Client: What chemical problem does this site pose?

Consultant: The target, a putative PIN family toxin component of a bacterial toxin-antitoxin system, mixes greasy and charged side chains across helices and loops. Our nanobody has to cover the former while satisfying the latter. Every structure and binding outcome here is computed, not measured.

Client: The target sequence is: MQGTEVKRIVLDTNVTVSAFFWNGNSRKIYELAKRNKIKILYSKEIEAELIRVLSYKKFGLSPHEIIPLVNDFRKTATLINIKSKIHIIKEDPTDNIFIECAINGKAKYIISGDHHLLEQKNFQGIDILKPKDFLEF

The starting nanobody is: QVQLVESGGGLVQAGGSLRLSCAASGSIADAILMGWYRQAPGKQRELVAAIFNVDLIAYADSVKGRFTLSRDNAKNTVYLQMNSLKPEDTAVYYCNVKTGGNYWGQGTQVTVSS

Co-folded model of the target and the binder:
Amino acid sequence: MQGTEVKRIVLDTNVTVSAFFWNGNSRKIYELAKRNKIKILYSKEIEAELIRVLSYKKFGLSPHEIIPLVNDFRKTATLINIKSKIHIIKEDPTDNIFIECAINGKAKYIISGDHHLLEQKNFQGIDILKPKDFLEF
Amino acid sequence: QVQLVESGGGLVQAGGSLRLSCAASGSIADAILMGWYRQAPGKQRELVAAIFNVDLIAYADSVKGRFTLSRDNAKNTVYLQMNSLKPEDTAVYYCNVKTGGNYWGQGTQVTVSS
Repeated sequence: MQGTEVKRIVLDTNVTVSAFFWNGNSRKIYELAKRNKIKILYSKEIEAELIRVLSYKKFGLSPHEIIPLVNDFRKTATLINIKSKIHIIKEDPTDNIFIECAINGKAKYIISGDHHLLEQKNFQGIDILKPKDFLEF
Repeated sequence: QVQLVESGGGLVQAGGSLRLSCAASGSIADAILMGWYRQAPGKQRELVAAIFNVDLIAYADSVKGRFTLSRDNAKNTVYLQMNSLKPEDTAVYYCNVKTGGNYWGQGTQVTVSS
């Protein structure tokens, strides 16, 4: 099939965790990336945040259980080298890592359920959408 | 609350096979992780095999190619097929399910004789 350029996206960490643990819209997006229908971008900062969140006591995961998930993410997503830091979101500085990755990796979309990110709606041509809204494109 | 009941352990000669089953008292469809751990005398409990909700399966290096983890969500059951068993596989095997809590079975003894 000859097609349009593959969409380049960034996932916030909770979307990635939801894709691992629950069969919903986040999982559907993650599976599109596994089939090379979209390209999920990440940075070293996003990877570190994923490991931190997966380590929360509520999930009850050991390091031996976390490592396979992170390895699957690394295989599924594309690493972006961050050349410029961004300090736009003051309320939650962690949210800047997703905008940084999207700008540096030329993503069209950030997929998030986080109200702070969603309130931006658009940043420099990058649309910030819930998982459901992305899948309805 | 989830109760886990293991079965299928026993005594087997090296090179033989066993199939462990872990039946859960409730739905496992929303479990984050299901799997098997084992503990030999004097050793720490170690991961044998785990399956995540995303259907990613992880195996300990020592069992890759010999053991197969599977699940049947309709029966709320997790299986461990153990082939080409070695004396080193001798241990108590524990079922583990993570679903809103971290649940363990009572353990089933597997003994592999030479």

Consultant: Numbering runs sequentially along each chain, not by an antibody scheme. Mutations are always the binder's, and each step is compared with the reference, the best design so far.

Client: In CDR2, Asn53 hydrogen-bonds to the target's Arg27 and touches Phe21, Leu56 rests on Pro68, Leu69 and Asp72, and Ala58 meets Pro68. Would N53I/L56T/A58V tighten or loosen the grip?

Consultant: Loosen it greatly, the predictions say. No reliable pose emerges, and the blame can't be divided among these mutations.

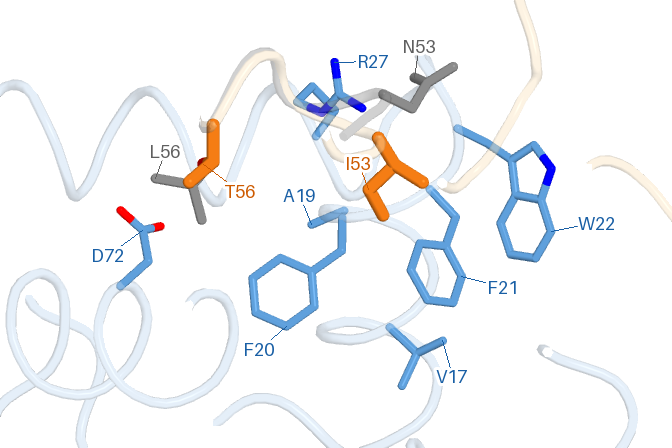
N53I and L56T, laid onto the earlier pose near target Phe21, Arg27 and Asp72, with old side chains gray, new ones orange and target residues blue. Dashes in these pictures mark polar contacts in a single prediction; the text goes by what most predictions agree on, which may be fewer bonds.

Client: Phe52 in CDR2 lies against the target's Glu65 and Leu69. I'm worried F52L might wreck binding. Should I be?

Consultant: Yes, binding is predicted to worsen sharply, with no dependable pose. Leucine is still hydrophobic, so the ring's size and flat face probably matter.

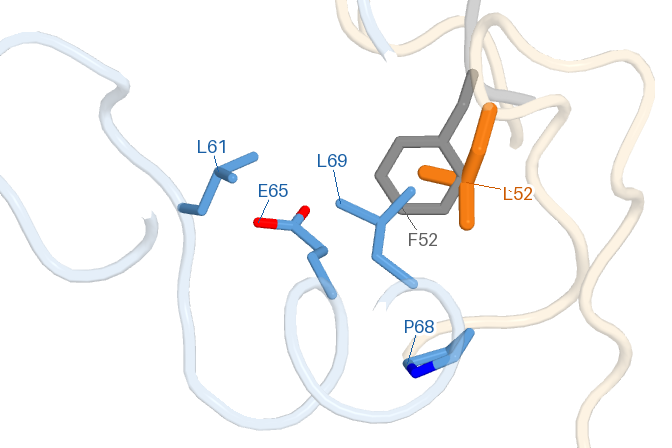
F52L beside target Leu61, Glu65, Pro68 and Leu69.

Client: Is N53I alone an upgrade, given Asn53's contacts with the target's Phe21 and Arg27?

Consultant: No, it's a large predicted downgrade. Isoleucine keeps the Phe21 contact but loses the hydrogen bonds to Arg27, including the backbone one. A polar partner for that arginine seems important.

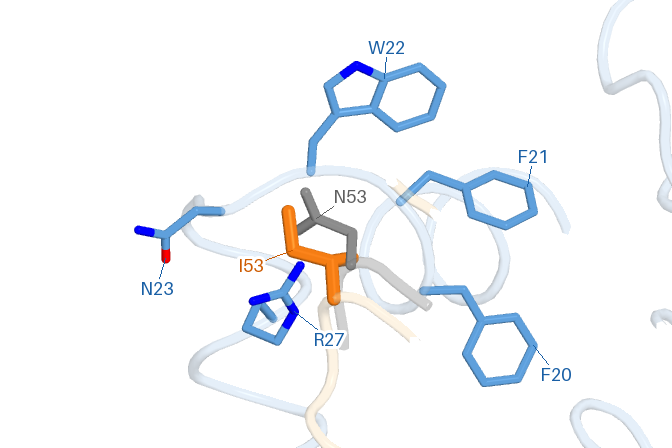
N53I near target Phe21 and Arg27.

Client: Leu33 in CDR1 touches the target's Glu65, and Phe52 touches Glu65 and Leu69. Would L33F/F52M be preferred over the reference?

Consultant: No, the reference is expected to bind far better, and the variant has no trustworthy pose. Losing the ring at 52 could suffice, as with F52L, so Phe33 can't be judged separately.

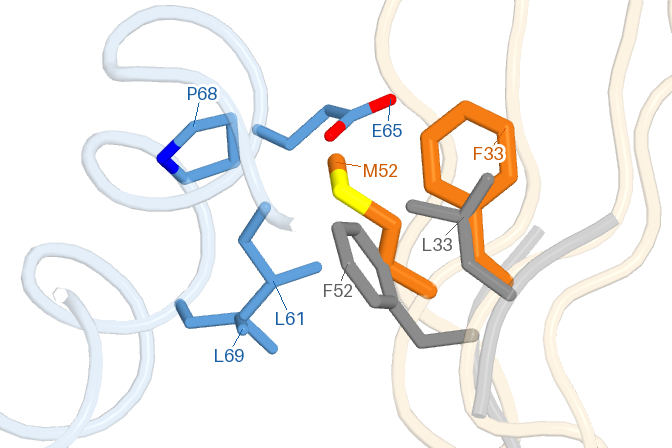
L33F and F52M near target Leu61, Glu65 and Leu69.

Client: Val54 in CDR2 forms a backbone-to-backbone hydrogen bond with the target's Phe20 and nestles against Phe20 and Arg27. Is binding impaired by V54I?

Consultant: Not at all; it's enhanced in the model. Isoleucine keeps those contacts and reaches the target's Tyr30, while Phe52 gains contact with Phe21 and Leu61. The extra carbon probably fills spare room. This becomes the reference.

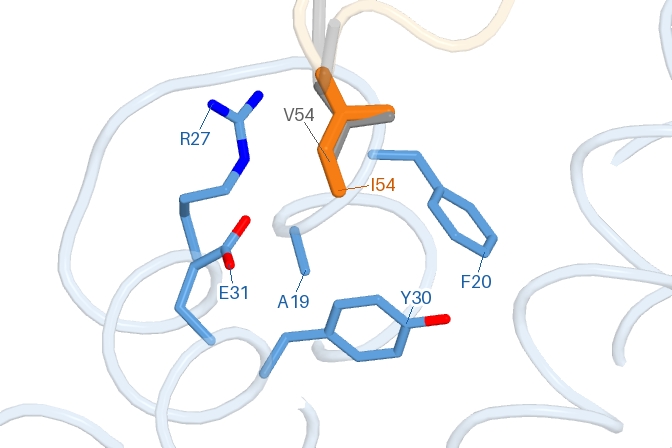
V54I among target Phe20, Arg27 and Tyr30.

Client: Ile54 now sits against the target's Phe20, Arg27 and Tyr30, and Leu56 against Leu69 and Asp72. Does I54Y/L56D sacrifice binding strength?

Consultant: Yes, much of the predicted strength goes, and no convincing pose remains. Tyrosine may be too bulky, or aspartate may be repelled by the target's Asp72; this step can't separate them.

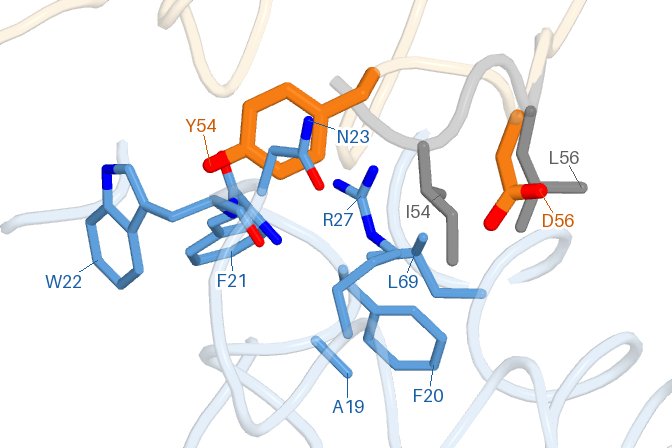
I54Y and L56D, laid onto the earlier pose near target Phe20, Arg27 and Leu69.

Client: Leu33 meets the target's Glu65, and Phe52 covers Phe21, Leu61, Glu65 and Leu69. Would L33R/F52V tighten or loosen the grip?

Consultant: Loosen it severely, by prediction, leaving no credible pose. Arginine could in principle pair with glutamate, but it arrives as the ring at 52 goes, and either mutation may be responsible.

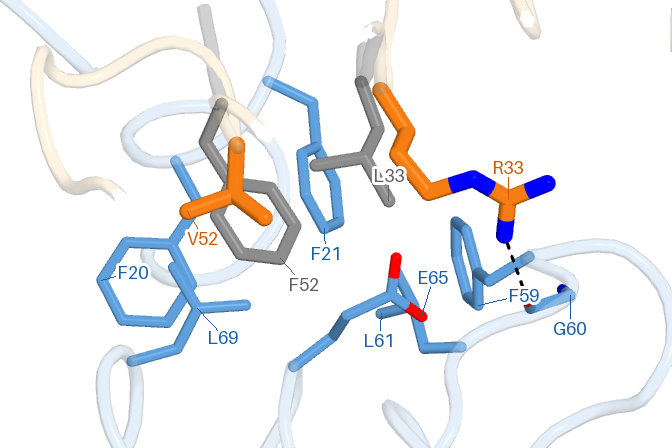
L33R and F52V near target Phe21, Leu61, Glu65 and Leu69.

Client: Phe52 has those same contacts, while the binder's Tyr59 in CDR2 only grazes the target's His64. Should I worry about F52Y/Y59H?

Consultant: No, the pair is predicted to enhance binding and becomes the reference. Tyr52 hydrogen-bonds to the backbone of the target's Glu65 and lies against Glu65, Pro68 and Leu69, though no longer Phe21 or Leu61. His59 makes no lasting contact. Elsewhere, the binder's Lys98 gains the target's Leu61, and Ile32 loses Trp22. Adding a hydroxyl while keeping the ring is the likeliest benefit, though it isn't isolated.

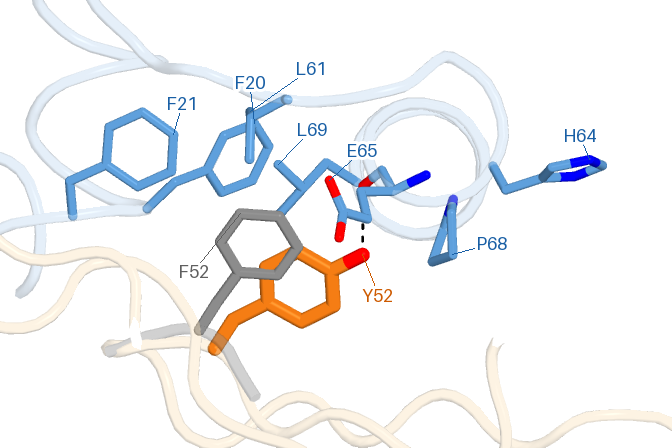
F52Y near target Glu65, Pro68 and Leu69.

Client: Asp55 in CDR2 has no stable contact with the target. Is D55G an upgrade?

Consultant: No, it's a sideways move in the predictions, so the reference stays. Glycine makes no stable contact either, suggesting this side chain contributes little.

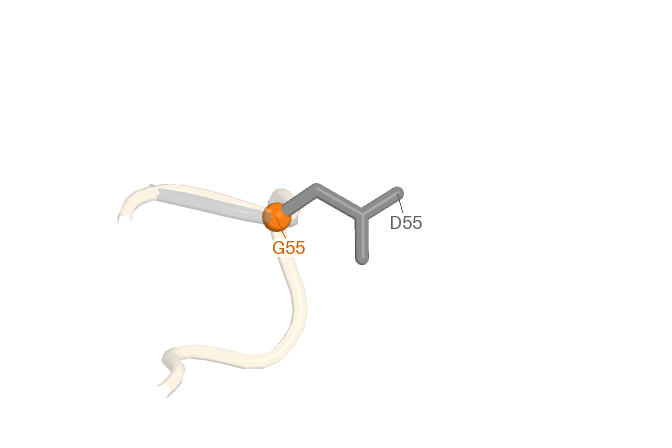
D55G, with no target residue close enough to draw.

Client: Leu33 still leans on the target's Glu65. Would L33K be preferred over the reference?

Consultant: No, the reference should bind far better; the variant finds no reliable pose. A nearby glutamate doesn't guarantee a useful salt bridge. Glu65 already pairs with the binder's Lys98 and hydrogen-bonds to its Tyr37, so another charge may be a poor trade for hydrophobic cover.

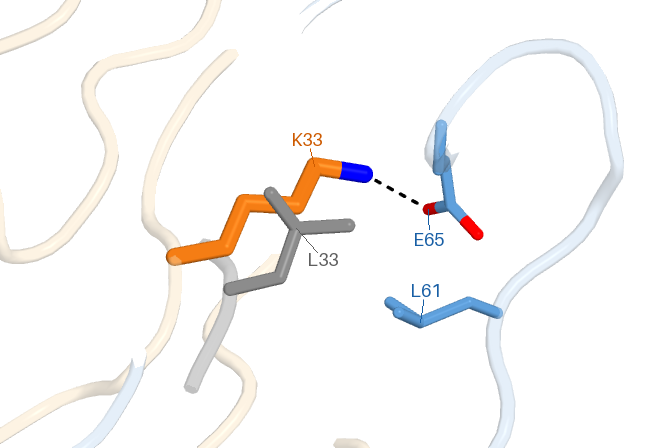
L33K beside target Leu61 and Glu65.

Client: Ile54 has its backbone bond to the target's Phe20 and contacts with Phe20, Arg27 and Tyr30. Is binding impaired by I54P?

Consultant: Yes, heavily, in the model. Proline touches only Arg27, and the Phe20 bond disappears. Neighboring Asn53 also loses a hydrogen bond to Arg27, although Tyr37 gains packing against Glu65. Proline lacks a backbone NH and constrains the loop, which plausibly explains the disruption.

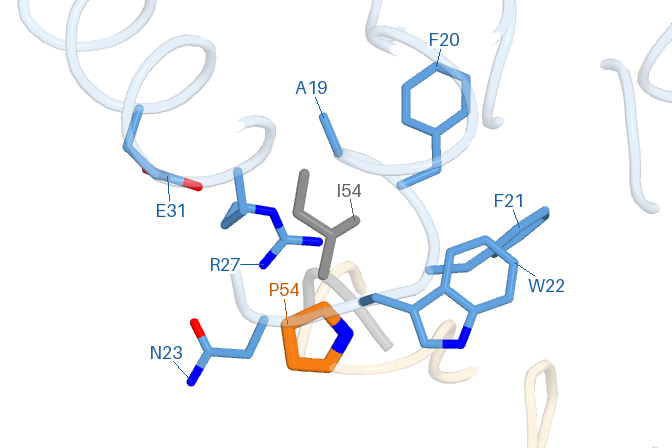
I54P near target Phe20, Phe21 and Arg27.

Client: Met34 in CDR1 makes no consistent contact, Tyr52 engages the target's Glu65, Pro68 and Leu69, and Ile54 meets Phe20, Arg27 and Tyr30. Does M34T/Y52A/I54V sacrifice strength?

Consultant: Yes, a great deal is predicted to go, along with any dependable pose. Valine at 54 was workable in the starting design, so I suspect the lost ring most, though Thr34 could also disturb the fold.

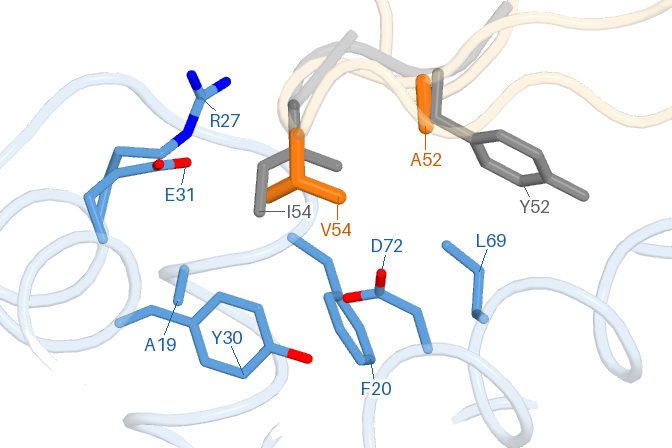
Y52A and I54V near target Phe20, Arg27, Tyr30 and Leu69.

Client: Ile32 in CDR1 touches the target's Phe21 and Phe59, and Leu56 touches Pro68, Leu69 and Asp72. Would I32V/L56M tighten or loosen the grip?

Consultant: Loosen it, according to the model. Val32 keeps Phe21 but swaps Phe59 for Leu61, while Met56 keeps leucine's partners. A shorter reach at 32 or greater flexibility at 56 could be the cost.

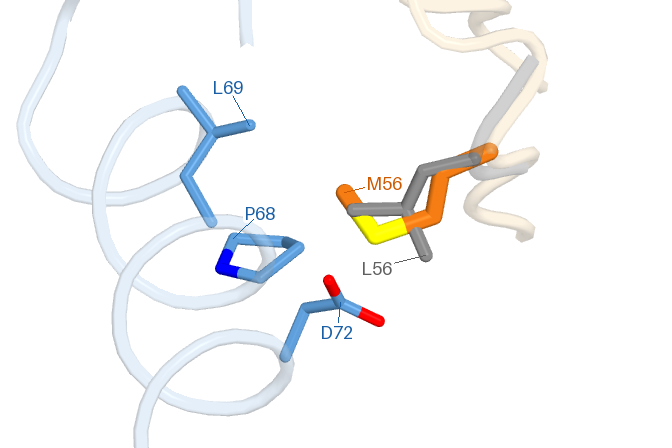
L56M beside target Pro68, Leu69 and Asp72.

Client: I'm worried about L33T, since Leu33 rests on the target's Glu65. Should I be?

Consultant: Yes, binding is expected to worsen, though less than with lysine. Threonine only brushes the target's Leu61 and Glu65, and is probably too short and polar to cover them.

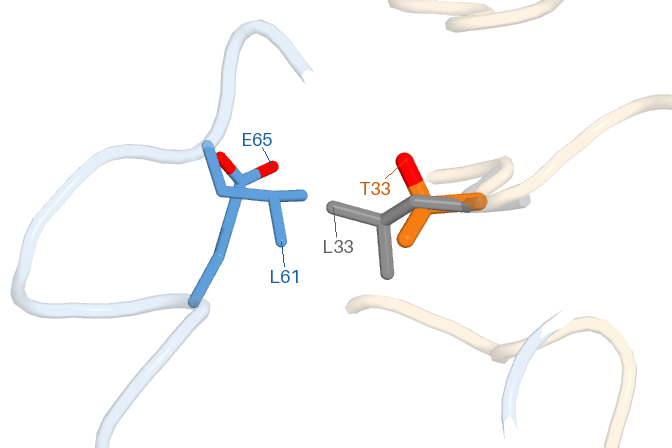
L33T beside target Leu61 and Glu65.

Client: Leu33 contacts the target's Glu65, while the binder's Asp55 and His59 make no steady contact. Is L33F/D55G/H59Y an upgrade?

Consultant: Yes, it's a predicted upgrade and becomes the reference. Phe33 covers both Leu61 and Glu65 on the target; Gly55 and the restored Tyr59 still lack steady contacts. D55G alone changed little, so the larger hydrophobic face at 33 is the likeliest cause, though H59Y may contribute. Unlike in L33F/F52M, position 52 keeps a ring here.

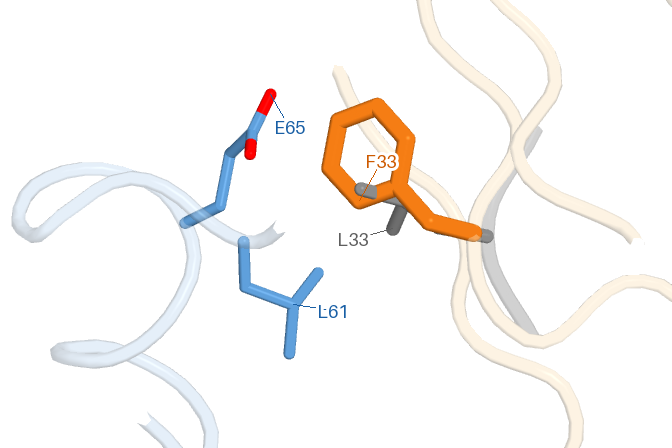
L33F beside target Leu61 and Glu65.

Client: Which design is best overall?

Consultant: That one, carrying L33F/F52Y/V54I/D55G relative to the start. It is predicted to bind far better than the starting nanobody, with a confidently modelled interface.

Its sequence is: QVQLVESGGGLVQAGGSLRLSCAASGSIADAIFMGWYRQAPGKQRELVAAIYNIGLIAYADSVKGRFTLSRDNAKNTVYLQMNSLKPEDTAVYYCNVKTGGNYWGQGTQVTVSS

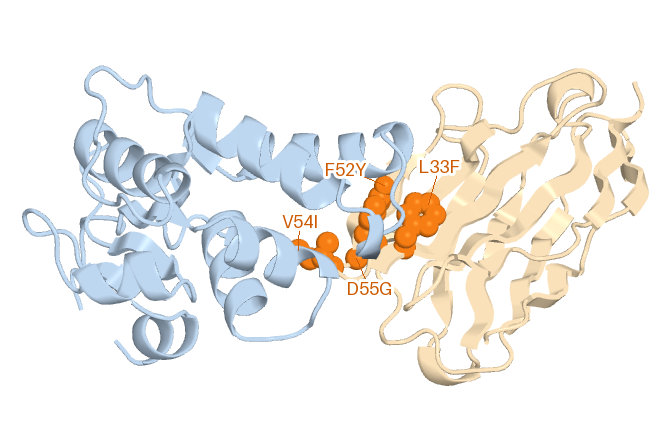
The whole final complex, with the target pale blue, the binder pale orange and side chains that differ from the start as orange spheres.

Client: So what does this target want from a binder?

Consultant: The predictions favor an aromatic ring at 52, with tyrosine bonding to the backbone of the target's Glu65. They favor asparagine at 53 to partner Arg27, and isoleucine at 54 to reach Tyr30 while keeping the backbone bond to Phe20. At 33 they favor a large hydrophobic side chain over Leu61 and Glu65.

The binder's Ile32 and Leu56 supply flanking hydrophobic contacts and look worth keeping. Framework Tyr37 and CDR3 Lys98 satisfy the target's Glu65, though neither is tested by mutation. Position 55 appears tolerant.

The predictions argue against removing the ring at 52, putting isoleucine at 53 or proline at 54, and placing lysine or a small polar residue at 33.